Designing a minibinder against an AMP-binding enzyme C-terminal domain

The target is an AMP-binding enzyme C-terminal domain-containing protein from Bacteroidota, or possibly one domain of it. Its site is a hydrophobic patch formed by strands, a helix and nearby loops, with charged residues around the rim.

Target sequence: MLDRISGLADSLIVNLEKKDGSDIMPLFVVIEDKAIFESISETIKQKLKEECSPRHVPDEIINVAEIPYTLSGKKMEVPVKKALMGLDVSKHMNRDASRNPHAMDVFVELAGKI

The starting design is an 87-residue minibinder: SGGGEEERRRRRLEIKKIILRAILDVLEEIFRERFGDAASEKLEIIEEAREPGREVEELKEYVDMLLTYLKELEEEYRRARRRAARQ

Co-folded model of the target and the binder:
Amino acid sequence: MLDRISGLADSLIVNLEKKDGSDIMPLFVVIEDKAIFESISETIKQKLKEECSPRHVPDEIINVAEIPYTLSGKKMEVPVKKALMGLDVSKHMNRDASRNPHAMDVFVELAGKI
Amino acid sequence: SGGGEEERRRRRLEIKKIILRAILDVLEEIFRERFGDAASEKLEIIEEAREPGREVEELKEYVDMLLTYLKELEEEYRRARRRAARQ
Repeated sequence: MLDRISGLADSLIVNLEKKDGSDIMPLFVVIEDKAIFESISETIKQKLKEECSPRHVPDEIINVAEIPYTLSGKKMEVPVKKALMGLDVSKHMNRDASRNPHAMDVFVELAGKI
Repeated sequence: SGGGEEERRRRRLEIKKIILRAILDVLEEIFRERFGDAASEKLEIIEEAREPGREVEELKEYVDMLLTYLKELEEEYRRARRRAARQ
């Protein structure tokens, strides 16, 4: 009996339209165990290859510690998209706007890198 | 070109559905491998999510609901282990 309880805890798909006119669709997941993350990533990529042409496979599957949520419990998809585009999201990074304001930090850091 | 924008939008929606279905496949593996018969109702919900015609927002709701159920099953497992250790 393994003591590993963590698995896929959360996910967020974002459509990102880059300035060069290209589209990417990063998938963010919350997975504590690296081996499980690698297994989940491989499964997703394999299914996409089977159902789409290879050029339509998502460019990135990224493991993060948390997905940002509003105080009401909704995923902050639009603010995450803005952060990835390099736009100012500071108003969403406090306790009056977010259940977990620090969760946005990684997306701000990823801007321009994906 | 307006026609190109609509086609890109449709393709993005289709790719989102494929990604969400792949997540359902992962959840099915987790439920079967870790919980077996205790997850039988959740496996039925996964089959409902796989019915033809599901839109992106429906699939997102199914995935979020199933992630909530997985968390609940994991907590029940932890409680059972703690109770057994006390005896």

On binder helix 1, I15, I19, L20 and I23 lie against a surface that includes target I13, M25 and L27, while binder R12, R21 and D25 form salt bridges. Helix 3 reaches the target's N-terminal stretch and its charged K75 and E77. All structures and outcomes here come from computational prediction, not measurement, and real binding may differ. Each round makes one mutation in the binder and compares it with the best design so far.

1. Would I15W disrupt binding to the target? Result: Yes, binding is predicted to be severely disrupted. Binder I15, on helix 1, rests against target M25 and H56. With tryptophan there, the binder cannot be placed reliably, so there are no new contacts to interpret. The rigid, bulky ring may not fit this spot.

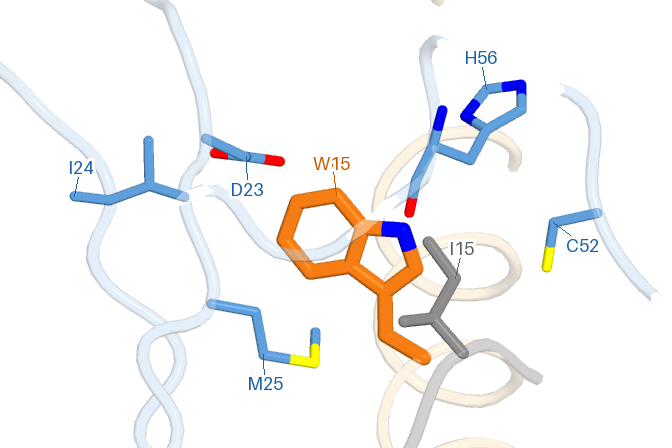
I15W laid onto the earlier design's pose, with the old side chain gray, the new one orange and target D23, I24, M25, C52 and H56 blue. Only one of the repeated predictions is pictured each time, with dashes for its possible hydrogen bonds; a bond that most other predictions lack is treated as absent in the text.

2. What's the verdict on I15R? Result: Favourable, with a large improvement in predicted binding. Arginine keeps isoleucine's contacts with target M25 and H56, and adds a salt bridge to target D59 and hydrogen bonds to the backbone of target R55 and V57. Nearby, binder K16 pairs with target E77, and binder I18 takes over from R11 against target H56. Unlike tryptophan, arginine is slender and flexible, which probably lets it pack while reaching polar partners. I15R is carried forward.

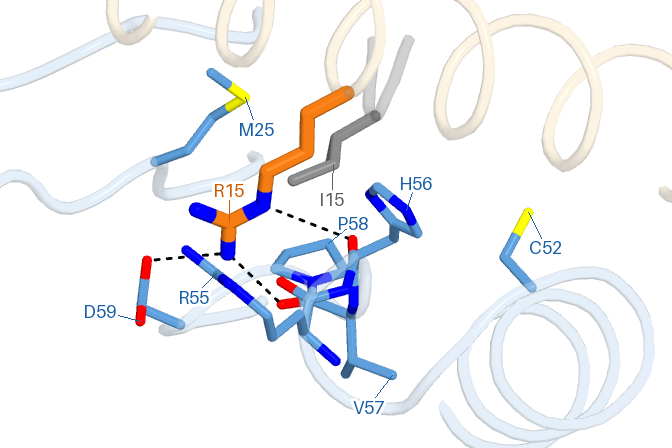
I15R with target M25, R55, H56, V57 and D59.

3. Would L67H make the binder better? Result: Probably, yes; predicted binding improves. On helix 3, L67 touches target L8 and D10. Histidine keeps both, adds target A9, and hydrogen bonds to the backbone of target L8 and S11 and to the S11 side chain. Binder K71 also settles against target A9. A ring that can both donate and accept hydrogen bonds seems well suited to the start of this strand. L67H joins I15R in the best design so far.

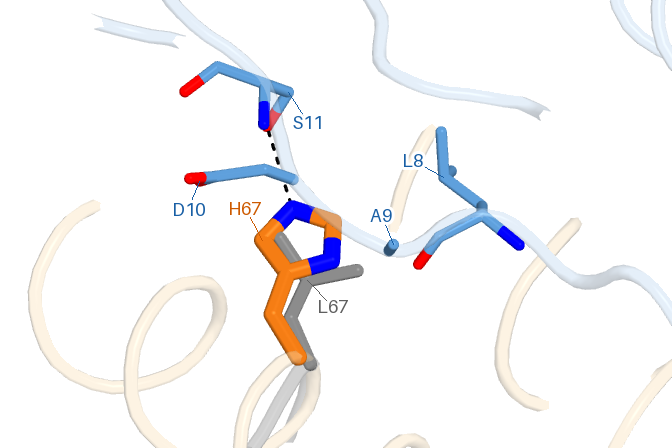
L67H beside target L8, A9, D10 and S11.

4. Is the I23L variant worse at binding than the best design so far? Result: No, they're predicted to be comparable. Either side chain on helix 1 meets target L27, although binder R12 stops packing against target E17 in the variant. This hydrophobic spot appears to accept both shapes. I23 stays.

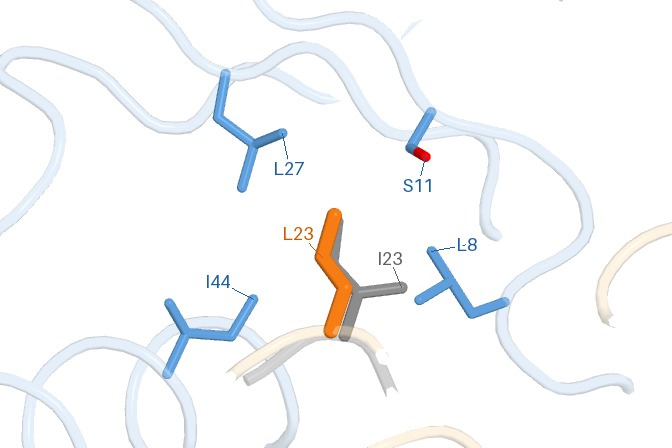
I23L among target L8, S11, L27 and I44.

5. How would you characterise the impact of L70Y on the bound state? Result: Its predicted stability is essentially unaltered. Leucine on helix 3 lies against target G7 and L8. Tyrosine also reaches target A9 and hydrogen bonds to the backbone of target I5 and G7, while binder I30 meets target L8. The new bonds may only repay the cost of displacing water. L70 is retained.

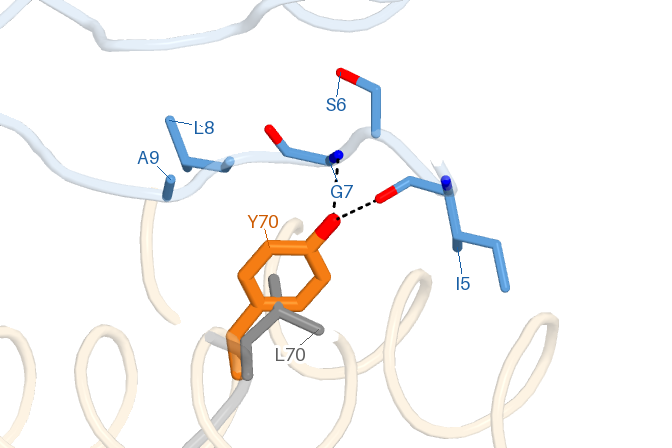
L70Y along target I5, S6, G7, L8 and A9.

6. Would D25Y disrupt binding to the target? Result: No, predicted binding looks undisturbed. D25, on helix 1, forms a salt bridge with target K47. Tyrosine gives that up and rests against target T43 and K47, so the ring's packing may make up for the lost charge pair. The mutation is not kept.

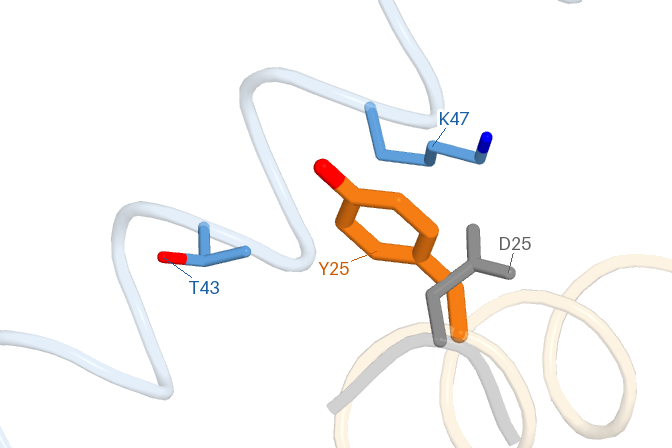
D25Y with target T43 and K47.

7. What's the verdict on S40R? Result: Neutral, with computed binding about the same. Neither serine nor arginine at this helix 2 position makes lasting contact with the target, so the added charge presumably has nothing to act on. S40 stays.

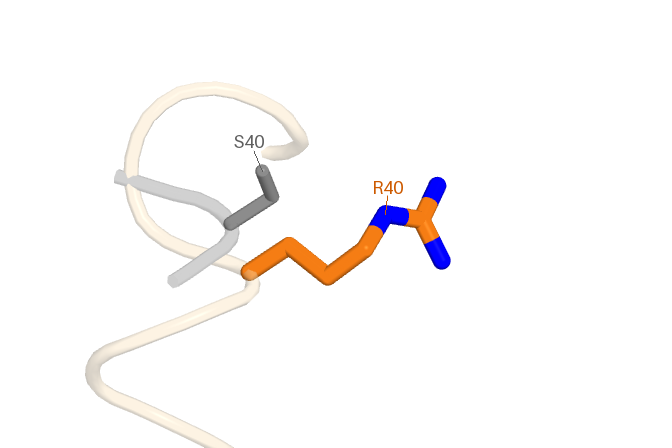
S40R, with no target residue close enough to be drawn.

8. Would V63Q make the binder better? Result: Probably not; it looks worse in the prediction. Valine and glutamine both merely graze target S11 from helix 3. Farther along that helix, binder R81 loses its packing and salt bridge with target D3. The longer, polar side chain might shift the helix, but the local contacts do not explain the decline. V63 stays.

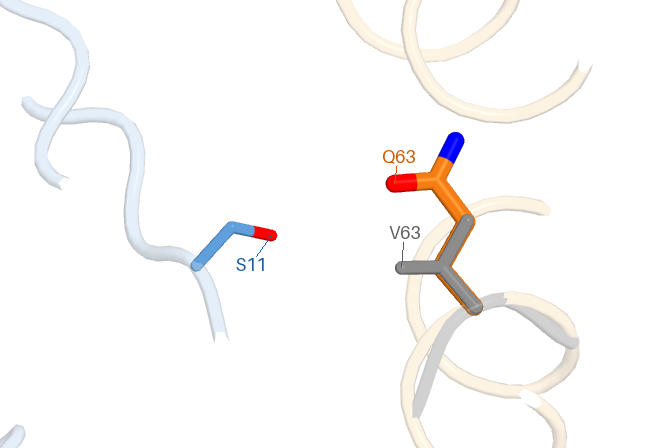
V63Q near target S11.

9. Is the K16Y variant worse at binding than the best design so far? Result: No, their modelled binding is similar. K16, on helix 1, now simply leans on target M25. Tyrosine keeps that contact, packs against target I13, and hydrogen bonds to the I13 backbone and to target E77. Binder R8 also gains bonds to the backbone of target G21 and S22. However, binder I23 leaves target L27, and binder R81 loses its salt bridge to target D3. Gains and losses may cancel, and K16 remains.

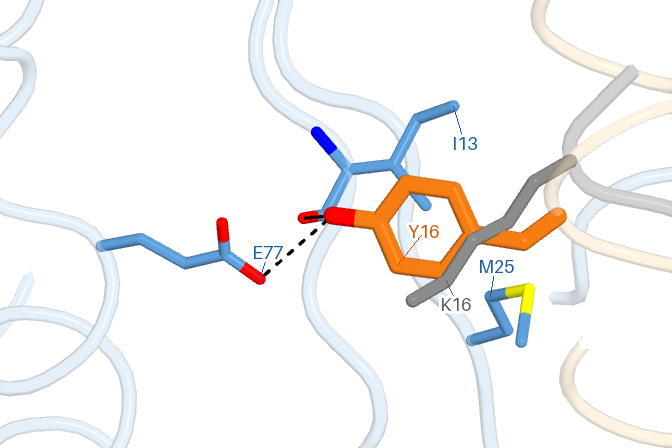
K16Y with target I13, M25 and E77.

10. How would you characterise the impact of R78A on the bound state? Result: The bound state is expected to be about as stable. From helix 3, R78 hydrogen bonds to the backbone of target I5 and pairs with target E32. Alanine loses both, which suggests that these interactions contribute little overall. With nothing gained, R78 stays.

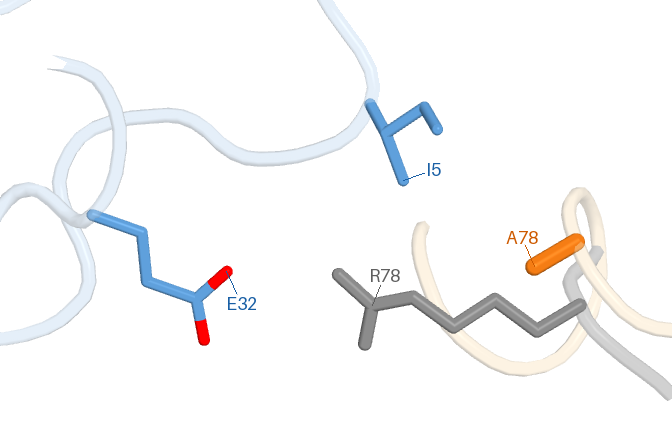
R78A with target I5 and E32.

11. Would K60Y disrupt binding to the target? Result: No, binding is predicted to hold steady. This helix 3 position trades a salt bridge with target E77 for a hydrogen bond to the backbone of target I13. Either the trade is even or neither interaction matters much. K60 is retained.

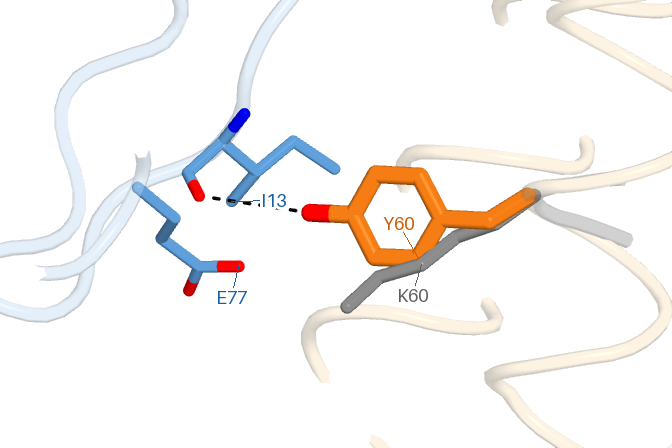
K60Y with target I13 and E77.

12. What's the verdict on H67K? Result: Unfavourable, with weaker predicted binding. Lysine gains a salt bridge to target D10 and still bonds to the side chain of target S11. It loses histidine's backbone hydrogen bonds and its packing against target L8 and A9, and it brings a positive charge close to target K75. Leucine also lacks those backbone bonds and also does worse, so they probably underlie histidine's advantage. H67 stays.

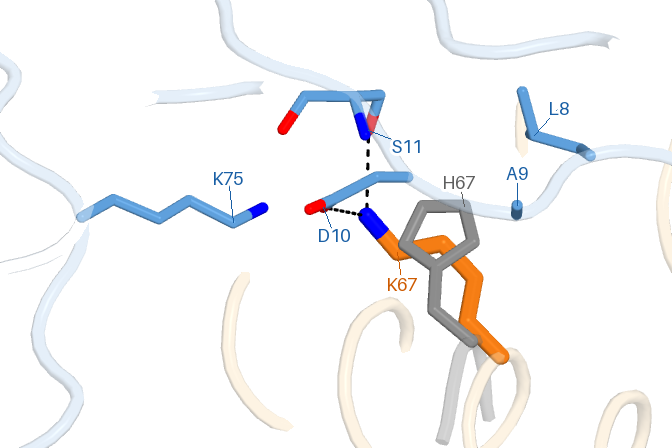
H67K with target L8, A9, D10, S11 and K75.

13. Would L27Y make the binder better? Result: Probably not; predicted binding is far worse. L27, on helix 1, sits against target L8. Tyrosine keeps that contact and hydrogen bonds to the L8 backbone, but binder H67 loses its hold on target L8 and its bond to the backbone of target S11. The larger ring appears to displace a more valuable neighbour. L27 is kept.

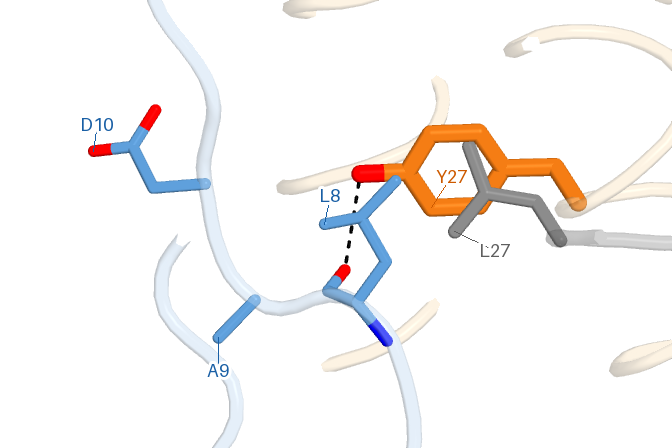
L27Y beside target L8, A9 and D10.

14. Is the E74S variant worse at binding than the best design so far? Result: No, the predictions are comparable. E74, on helix 3, hydrogen bonds to the backbone of target G7, whereas serine touches target S6. Binder L70 also meets target S6, and binder V26 meets target T43. The target's loop seems to tolerate either arrangement, and E74 remains.

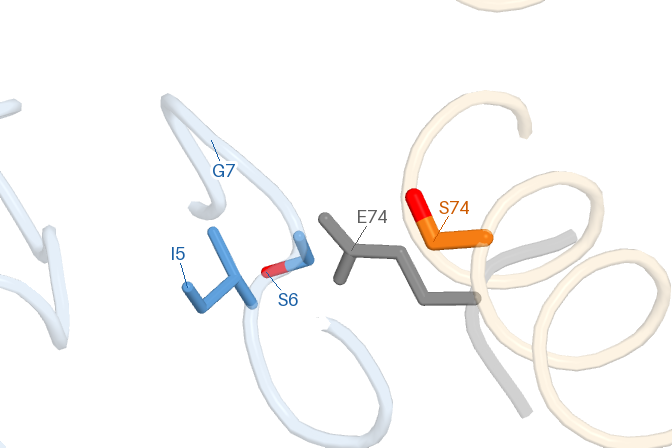
E74S beside target I5, S6 and G7.

15. How would you characterise the impact of K60G on the bound state? Result: Its computed stability is about the same. Glycine removes the salt bridge to target E77 and makes no lasting contact of its own, although binder K16 gains packing against target I13. Together with K60Y, this suggests that the bridge is dispensable. The mutation is not carried forward.

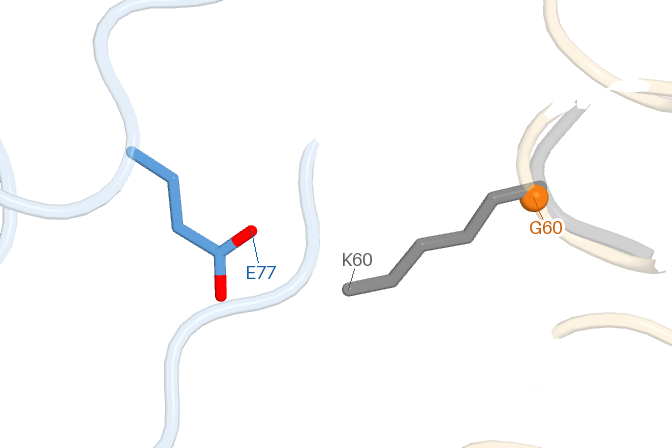
K60G near target E77.

16. Would D25M disrupt binding to the target? Result: Yes, predicted binding falls sharply. Methionine replaces the salt bridge to target K47 with packing against target K47 and E51. Losing the bridge cannot be the whole reason, since D25Y loses it without harm. Methionine may suit these charged neighbours less well than a ring with a polar tip, but the contacts leave the size of the drop unexplained. D25 stays.

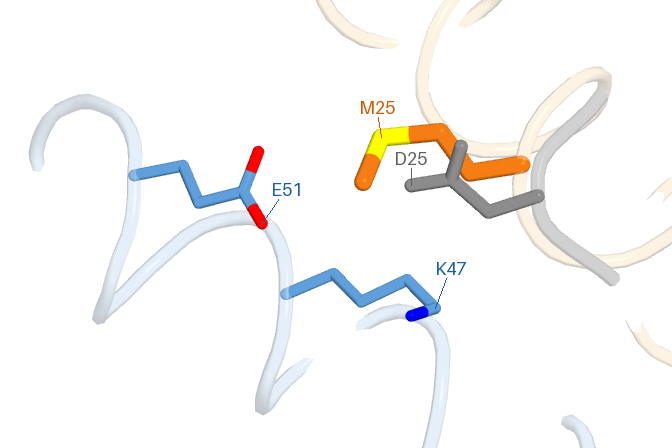
D25M with target K47 and E51.

17. What's the verdict on E5P? Result: Neutral; binding is expected to be unchanged. Neither residue holds a contact with the target in this design, though binder R12 loses its packing against target E17. Proline often breaks helices, but is probably tolerated this near the start of helix 1. E5 is retained.

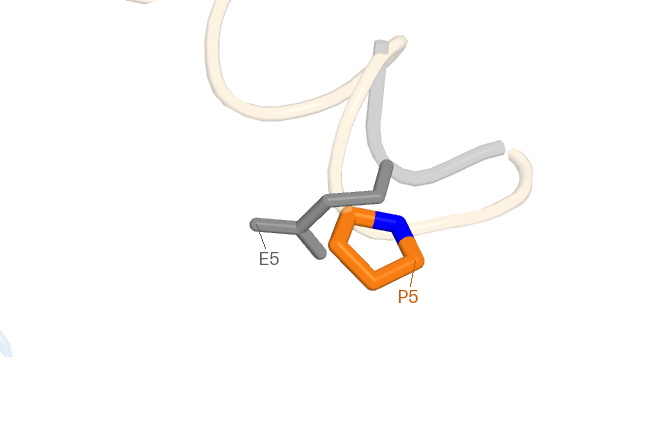
E5P, with no target residue near enough to be drawn.

The best design overall is I15R+L67H, with a confidently modelled interface and far better predicted binding than the start.

Final sequence: SGGGEEERRRRRLERKKIILRAILDVLEEIFRERFGDAASEKLEIIEEAREPGREVEELKEYVDMLHTYLKELEEEYRRARRRAARQ

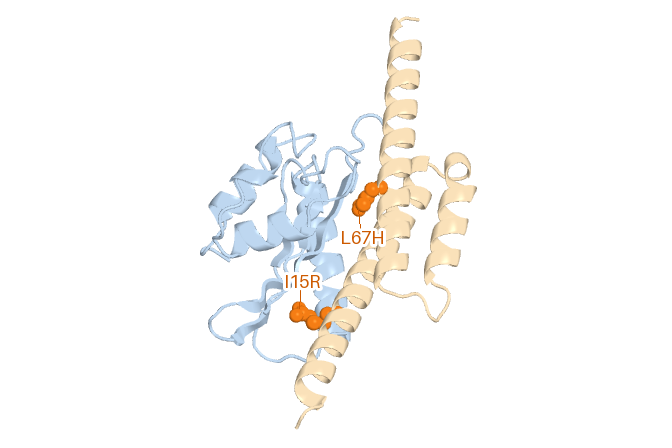
The final complex, with the target pale blue, the binder pale orange and the I15R+L67H side chains as orange spheres.

What does this target want from a binder? The predictions favour a hydrophobic centre flanked by side chains that both pack and make polar bonds. At binder position 15 they favour arginine, which lies along target M25 and reaches target D59. At position 67 they favour histidine, which bonds to the backbone of target L8 and S11. Between them, binder I19, L20, I23, V26 and L27 cover target M25, I13, L27, I40 and L8, with leucine serving about equally well at 23.

The predictions are more permissive at binder positions 16, 60, 70, 74 and 78, where the contacts added or removed make little difference. They disfavour tryptophan at 15, methionine at 25 and tyrosine at 27 most strongly, followed by glutamine at 63 and lysine at 67. In particular, they favour preserving binder H67's grip on the target backbone over gaining a hydrogen bond or salt bridge at its expense.